How an antibody meets a patch of argininosuccinate lyase

What does the surface of bacterial argininosuccinate lyase look like where this antibody settles? The target is the chain below, which may be one domain of the full protein.

Target sequence: MRVFGKIALAAVFMSLSAQAVAEDLEFLLGNETGVEIVGFYVSHPGTGSWEENLLEGDVLPSPGEVTVTIADGRDNCEYDIRTEFADGEFFEDYNLDLCELGAYVFQ

The antibody pairs a heavy and a light variable domain, marked H: and L:. Residues are numbered sequentially along each chain shown.

Starting antibody, heavy then light: VH: QVQLVQSGAEVKKPGASVKVSCKASGYISTRALINWVRQAPGQGLEWMGLIQTINGKTNYAQKLQGRVTMTTDTSTSTAYMELRSLRSDDTAVYYCAREDKPTDDSYWGQGTLVTVSS VL: DIQMTQSPSSLSASVGDRVTITCKASQNVFKVLGWYQQKPGKAPKRLIYSASNLESGVPSRFSGSGSGTEFTLTISNLQPEDFATYYCQQDLDFPLTFGQGTKLEIK

The two are predicted to dock like this:
Amino acid sequence: MRVFGKIALAAVFMSLSAQAVAEDLEFLLGNETGVEIVGFYVSHPGTGSWEENLLEGDVLPSPGEVTVTIADGRDNCEYDIRTEFADGEFFEDYNLDLCELGAYVFQ
Amino acid sequence: QVQLVQSGAEVKKPGASVKVSCKASGYISTRALINWVRQAPGQGLEWMGLIQTINGKTNYAQKLQGRVTMTTDTSTSTAYMELRSLRSDDTAVYYCAREDKPTDDSYWGQGTLVTVSS
Amino acid sequence: DIQMTQSPSSLSASVGDRVTITCKASQNVFKVLGWYQQKPGKAPKRLIYSASNLESGVPSRFSGSGSGTEFTLTISNLQPEDFATYYCQQDLDFPLTFGQGTKLEIK
């Protein structure tokens, strides 16, 4: 039996220092569910596309973590996120503020 | 196949408001972006803003901020765009354009002519 | 705001010709660019998404290319139904913006 976490938001928000917002965004993607993550998408809320799978060619095992870097040249903070698991389940969060996100953990 | 049907043409006086509807039929994704785009006579396309159907979140073009409201009614699969304090340069055909998030499919309504005349 | 500039503003061509329309972005939009066709009295129709991907049902004589700041729409073997106005649009960042349009007329 698989255990899915619906918790999208991690314990500590840290305000970034006064860096240019148009530079890279970083956060930790954590997997504590017992099921591999096979797809992770971060897309602009103004597009109908999920854009590219940021794990393309790899999976995130459980337990496991990976640093995600958003280097798309955009100056917005809000993104839509889709996470796909090896068992066919998925989770979506819309308009998540990535400028203030430290970690995004499934458990 | 999705079809978008918009409300009929309207004639308004300066200072009035208009509310255009856009009803979707056929297969409908629960995840969509509803854009509103207008076109003044003989002019190009101008993006007005959008609304996400999943959460009602809106993004408006800066020049329209404060005058425009975009909403959805998920029970009727209808999107609305209201433009207030109308001026003669708001005379245009108003289009709704739907993009389904899962599939990135694109659909456009037939357009609604709004004429603002004194 | 990202400015989109099309050239030429208008173009005359004959059935069977090959034409190229260009779109220039004021900053890098990667491949986040669509092409639209509009016939007189009709709604626009998207032909191409993500710079080069044809919409379902669009004839293969249409093609898109480019990335970054310069994009092209090429129409080979022009047909009578291709005489229309063409627009590019970026959806990288809000506000989403269209080019000013290129009117393609029959010679």

The covered patch has two characters. One side is strand, with acidic E78, D80 and E92 beside R82, Y94 and N95. The other is loop, running from H44 through the small residues G46, T47, G48 and S49 to W50 and E51, with D72, R74 and N76 nearby. So the binder meets negative charge, one exposed tyrosine, a tight glycine-rich turn and an arginine. Which side chains suit each? Every structure and every verdict on binding here is computed, not measured at the bench.

Does combining L:D91→E with L:D93→Y, both in CDR-L3, give a gain, a loss or no change? Result: a large predicted loss, so the parent sequence stays. In the parent, L:D91 lightly grazes H44, G46, T47 and R74, while L:D93 lies against R74 but near acidic D75. The model settles on no reliable placement for the new pair. Tyrosine gives up a negative charge beside R74, which may matter, but the two mutations are not separated.

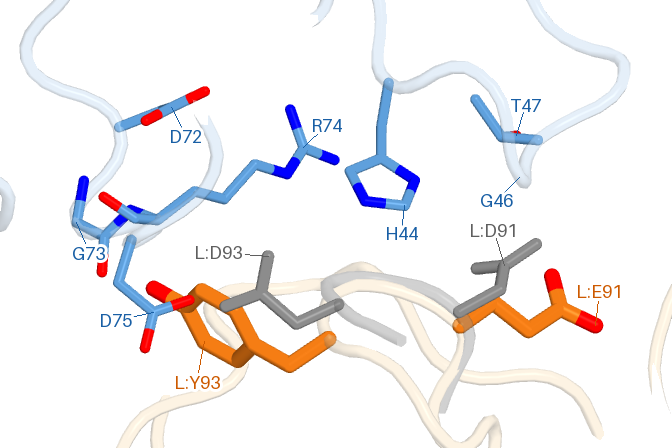
Light-chain D91→E and D93→Y, with old side chains gray, new ones orange, and target residues including T47, R74 and D75 blue. In every panel, a dashed line is a polar contact in that particular model; only those that persist from model to model count as bonds in the text.

Is the design with H:D104→K in CDR-H3 and L:D93→E better, worse or the same as the parent sequence? Result: much worse, by prediction, and neither mutation is kept. H:D104 rests on target G48 and S49, and L:D93 on R74. Neither replacement gets a dependable modelled position. Lysine reverses the charge at 104, facing residues that offer no charge in return; that is a possible reason, not a proven one.

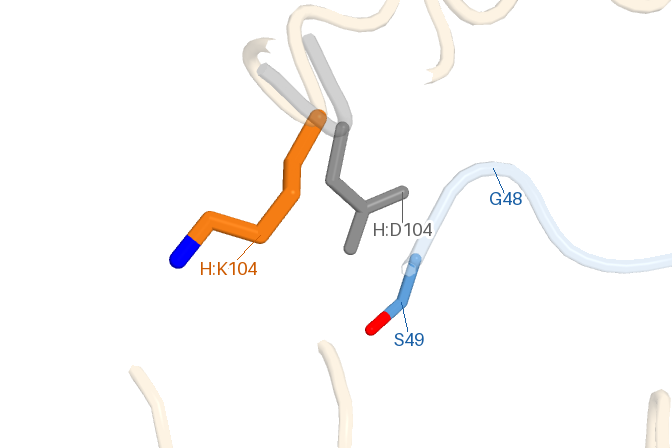
Heavy-chain D104→K, laid onto the earlier pose, beside target G48 and S49.

Does a design with H:I54→N in CDR-H2 and H:D104→N in CDR-H3 outperform the parent sequence? Result: yes, it is predicted to outperform, and both mutations carry forward. H:I54 packs against target Y94, whereas H:N54 only lightly meets Y94 and N95. H:N104 keeps the old contact with G48 and S49. Elsewhere, H:R31 trades its salt bridge with E92 for one with D80. Perhaps asparagine suits 104 because it stays polar and similar in size while shedding a charge that had no partner there. The pair still shares the credit.

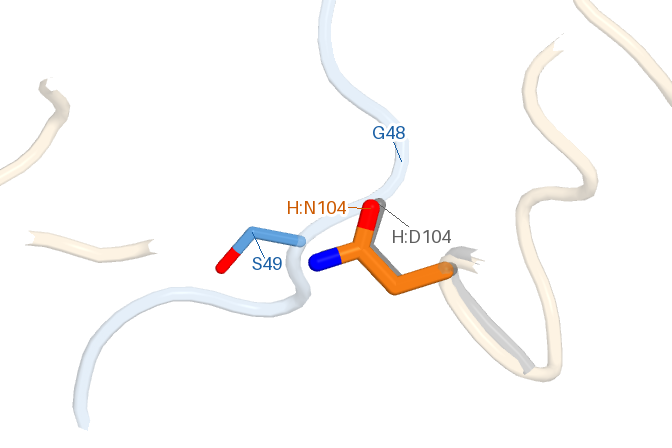
Heavy-chain D104→N, with the old binder laid onto the new pose, at target G48 and S49.

Do H:Q52→K and H:N54→I, neighbours in CDR-H2, favour binding or disfavour it? Result: they favour it, the model predicts, and both join the parent sequence. H:Q52 hydrogen-bonds to target N95. H:K52 keeps that bond, adds a salt bridge with D80 and reaches the backbone of P45. H:I54 packs on Y94 again, and H:R31 returns to E92. Lysine's positive charge plausibly suits acidic D80, and isoleucine the tyrosine's ring, though the two arrive together.

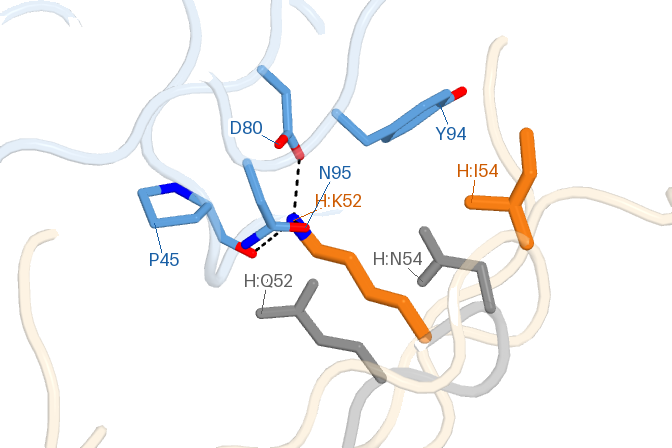
Heavy-chain Q52→K and N54→I beside target P45, D80, Y94 and N95.

Gain, loss or no change from L:V32→T in CDR-L1 with L:L96→F in CDR-L3? Result: a predicted loss, plain rather than large, and the parent sequence stands. L:V32 packs on T47; L:T32 leaves it and only brushes R74. L:F96 holds G46 and adds H44. Meanwhile L:D93 loses its salt bridge with R74, and H:N104 its hydrogen bond to the backbone of S49. Threonine is more polar than valine, which may weaken the contact at 32, but the pair cannot be split.

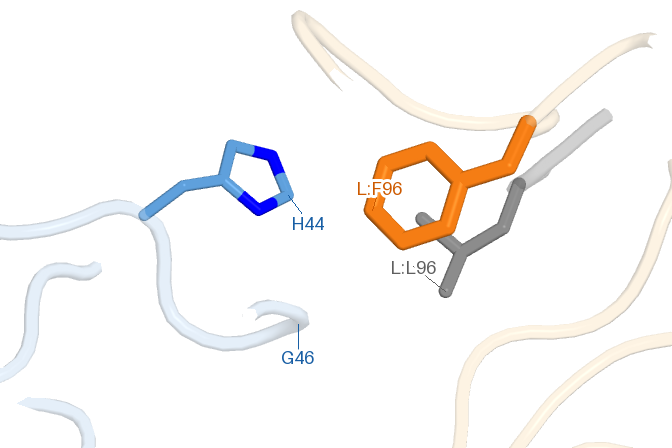
Light-chain L96→F beside target H44 and G46.

Can you tell me whether H:L33→F in CDR-H1 with H:N104→R in CDR-H3 is better, worse or the same? Result: much worse, as predicted, so nothing changes in the parent. H:L33 packs along G46, T47 and G48, and H:N104 lies on G48 and S49, bonding to the S49 backbone. The model cannot place either replacement with confidence. Both are bulkier, and a tight glycine-rich turn may leave them little room.

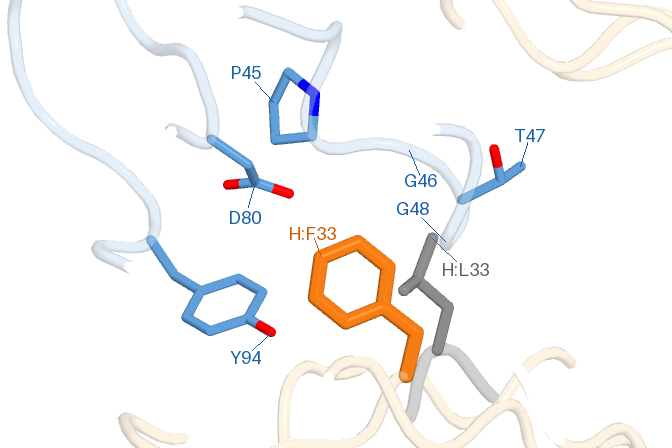
Heavy-chain L33→F among target residues including G46, T47, G48 and Y94.

Does H:N104→H, together with L:D91→E, outperform the parent sequence? Result: no, it is predicted to underperform by a wide margin, and both are dropped. H:H104 keeps S49 but loses contact with G48 and the bond to the S49 backbone. L:E91 still packs on T47, as L:D91 does, and adds a hydrogen bond to it. The visible losses therefore lie at 104, where histidine's larger ring may fit less well, though the design does not isolate it.

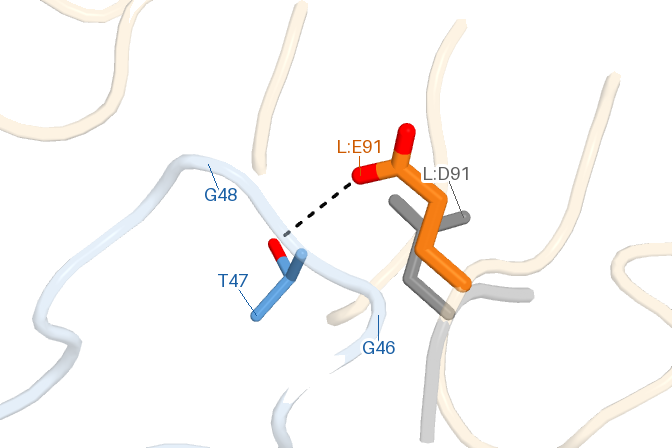
Light-chain D91→E beside target G46, T47 and G48.

Do H:I54→L in CDR-H2 and L:S50→R in CDR-L2 favour binding? Result: they strongly disfavour it, by prediction, and the parent sequence is retained. H:I54 packs on Y94, while L:S50 only skims S49. Neither new side chain receives a trustworthy placement. Leucine is as greasy as isoleucine, so lost greasiness is no explanation. Arginine brings bulk and charge to a marginal spot, but the contacts leave the cause open.

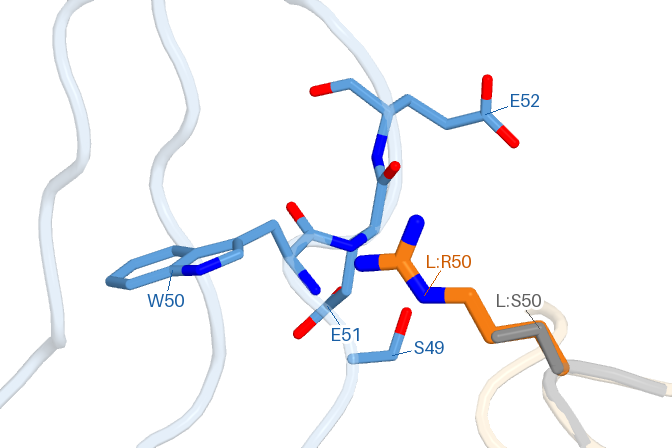
Light-chain S50→R, laid onto the earlier pose, near target S49, W50, E51 and E52.

What comes of L:D91→N and L:L92→T, side by side in CDR-L3: gain, loss or no change? Result: a large predicted loss, and neither is kept. L:N91 still packs on T47 and gains a bond to the backbone of G46. L:T92 keeps its own backbone's bond to R74 and adds others, yet loses the packing that L:L92 has on H44 and R74. Smaller, more polar threonine may cover those two less well. More hydrogen bonds do not bring a better verdict here.

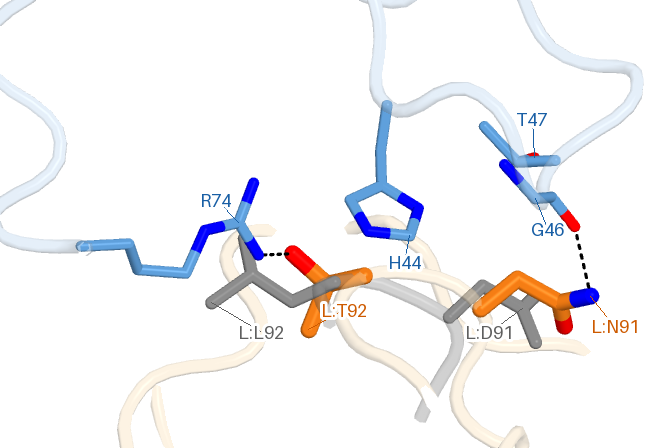
Light-chain D91→N and L92→T beside target H44, G46, T47 and R74.

Is H:P102→A in CDR-H3 with L:D93→Y better, worse or the same as the parent sequence? Result: much worse, the prediction says, and the parent is unchanged. H:P102 makes only slight contact with W50 and R82. L:D93 is more engaged, with a salt bridge to R74. No firm pose emerges for the replacements. Tyrosine cannot supply aspartate's negative charge to R74, a likely part of the cost, though the alanine changes at the same time.

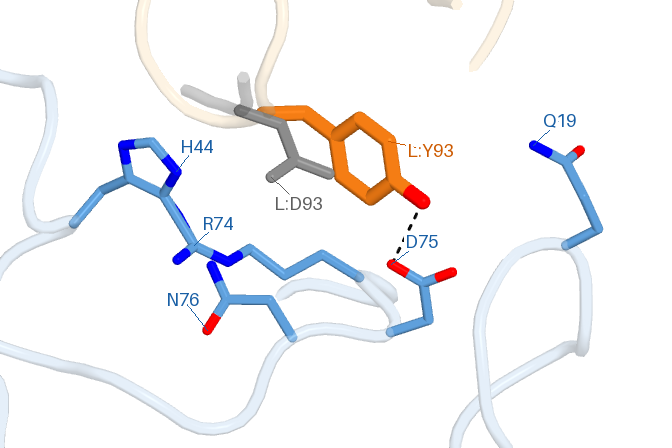
Light-chain D93→Y near target H44, R74, D75 and N76.

Does H:K52→F in CDR-H2, with L:S50→T in CDR-L2, outperform the parent sequence? Result: no, it is predicted to fall far short, and both are set aside. H:K52 holds D80 by a salt bridge and bonds to N95 and the P45 backbone. H:F52 instead packs on Y94 and N95. L:T50 gains a hydrogen bond to S49. Phenylalanine has no charge to answer D80, which may outweigh its new packing.

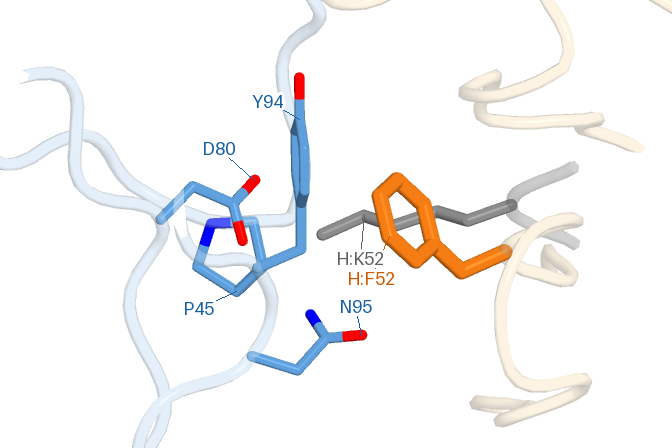
Heavy-chain K52→F beside target P45, D80, Y94 and N95.

Do L:F30→E in CDR-L1 and L:D91→E in CDR-L3 favour binding or disfavour it? Result: they favour it, by prediction, and both enter the parent sequence. L:F30 packs on D72; L:E30 instead sits near acidic E51 and D72, which looks unfavourable. L:E91 packs on T47 and gains a hydrogen bond to it. That bond may help, since glutamate keeps the charge and reaches further. The contacts do not explain why glutamate is tolerated at 30, nor which mutation earns the gain.

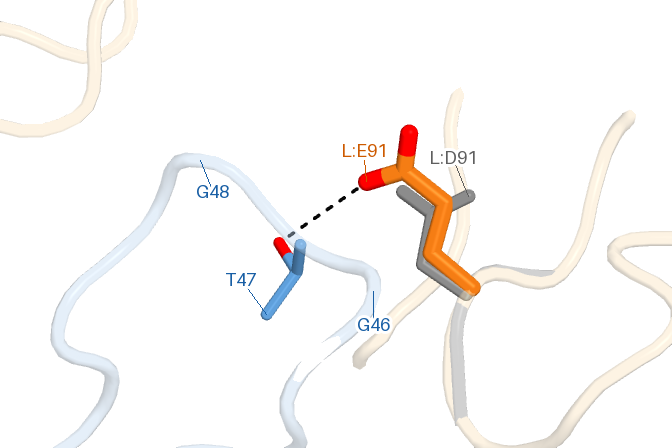
Light-chain D91→E beside target G46, T47 and G48.

Gain, loss or no change from H:L33→K in CDR-H1 with L:L92→Y in CDR-L3? Result: a large predicted loss, and the parent sequence stays. H:K33 keeps G46 and T47 and adds a bond to the G46 backbone. L:Y92 bonds to the D72 backbone and packs on D72 and R74, but leaves H44. Lysine also puts a charge where no acidic partner appears, a possible cost. Otherwise the contacts look too good for the verdict.

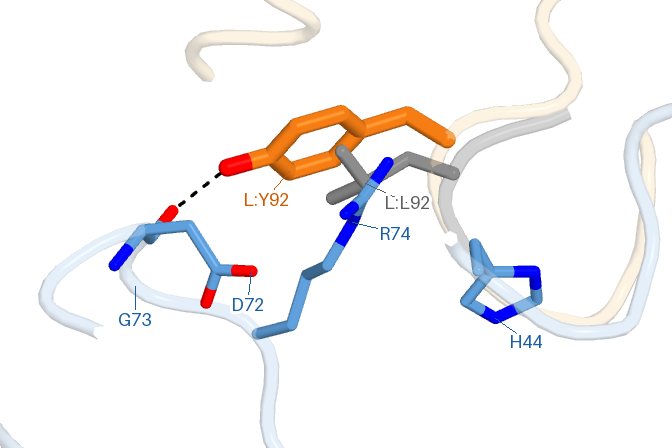
Light-chain L92→Y beside target H44, D72, G73 and R74.

Please tell me, is H:K101→S in CDR-H3 with L:E30→H in CDR-L1 better, worse or the same? Result: much worse, in the model's judgement, so neither is carried on. H:K101 forms a salt bridge with D80, bonds to S43 and the backbones of T47 and S49, and packs on G48, W50 and Y94. H:S101 keeps a single bond, to W50. L:H30 packs on D72 and bonds to its backbone. Short, uncharged serine probably cannot replace lysine's reach and charge.

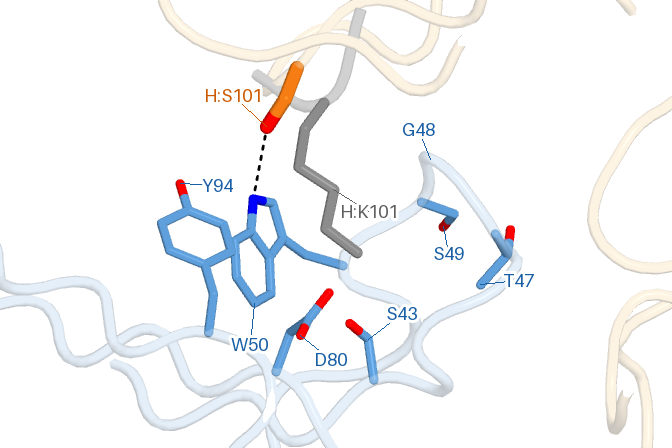
Heavy-chain K101→S among target residues including S43, T47, W50, D80 and Y94.

Does a design with L:E30→F and L:V32→E, both in CDR-L1, outperform the parent sequence? Result: no, it is predicted to underperform badly, and the parent keeps L:E30 and L:V32. L:F30 packs on D72 and G73. L:E32 wins a salt bridge with R74 but sits near acidic E51 and gives up T47, which L:E91 also stops packing against. Trading a greasy contact for a charge with mixed neighbours may be a poor exchange, though both positions move together.

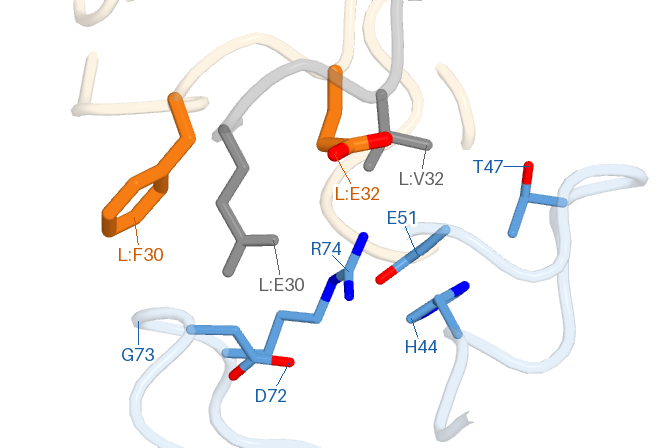
Light-chain E30→F and V32→E near target T47, E51, D72 and R74.

Do H:K101→W in CDR-H3 and L:E91→Y in CDR-L3 favour binding? Result: they are predicted to disfavour it strongly, and both are rejected. H:K101 carries the salt bridge with D80 and the bonds around it, while L:E91 bonds to T47. Neither aromatic replacement finds a convincing place in the model. Tryptophan has bulk but no positive charge for D80, a reasonable suspicion for part of the loss.

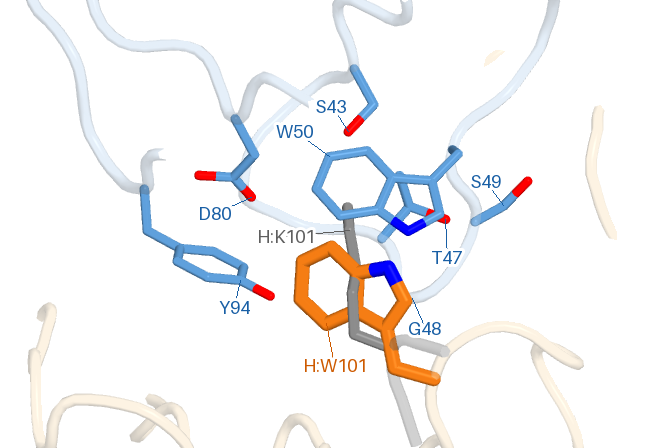
Heavy-chain K101→W among target residues including S43, W50, D80 and Y94.

What do H:R31→H in CDR-H1 and H:N55→R in CDR-H2 bring: gain, loss or no change? Result: a predicted loss, plain but not among the large ones, and the parent sequence is kept. H:R31 pairs with E92 and packs on Y94, despite lying near R82. H:H31 keeps only Y94. H:R55 loses the hydrogen bond that H:N55 makes to N95 and barely reaches Y94. Histidine's weaker positive charge may answer E92 less well, but the share of each mutation is unknown.

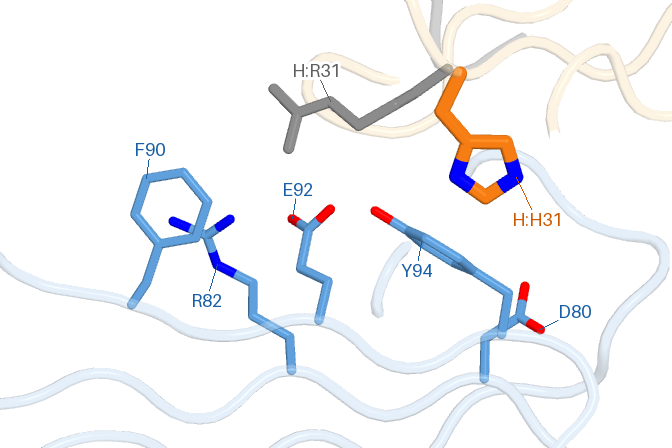
Heavy-chain R31→H near target D80, R82, F90, E92 and Y94.

Which design is best overall? It is the parent sequence left standing, carrying H:Q52→K, H:D104→N, L:F30→E and L:D91→E relative to the start, with H:54 back to isoleucine. It is predicted to bind far better than the starting antibody.

Best design, heavy then light: VH: QVQLVQSGAEVKKPGASVKVSCKASGYISTRALINWVRQAPGQGLEWMGLIKTINGKTNYAQKLQGRVTMTTDTSTSTAYMELRSLRSDDTAVYYCAREDKPTNDSYWGQGTLVTVSS VL: DIQMTQSPSSLSASVGDRVTITCKASQNVEKVLGWYQQKPGKAPKRLIYSASNLESGVPSRFSGSGSGTEFTLTISNLQPEDFATYYCQQELDFPLTFGQGTKLEIK

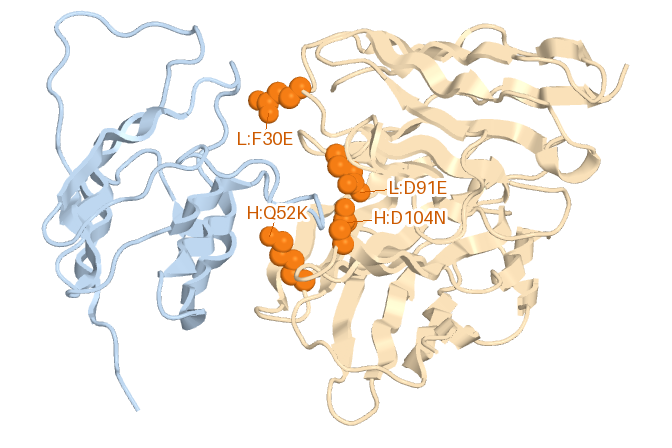
The whole complex, target pale blue and binder pale orange, with side chains that differ from the start as orange spheres.

So what does this target want from a binder? On the acidic strand side, the predictions favour positive charge: H:K101 and H:K52 for D80, H:R31 for E92, and H:K57, never varied, for E78. Serine and tryptophan at 101 and phenylalanine at 52 all sit in heavily losing designs, though always with a partner mutation.

Around Y94, isoleucine at H:54 looks suitable, with some doubt, since asparagine there also appears in a gaining pair. Over the tight turn, the predictions favour leucine at H:33 and small, neutral, polar asparagine at H:104; lysine, arginine and histidine at 104 all appear in large losses.

On the light chain, aspartate at L:93 suits R74, and even glutamate there falls in a losing pair. Leucine at L:92 and valine at L:32 appear worth keeping as greasy contacts. Glutamate at L:91 gains a bond to T47, yet it occurs in losing designs as well as the gaining one, so its value depends on its company or remains unproven. Glutamate at L:30 is favoured without a clear reason. Above all, avoid removing the lysines that face D80, crowding the glycine turn, or counting new contacts as proof of better binding.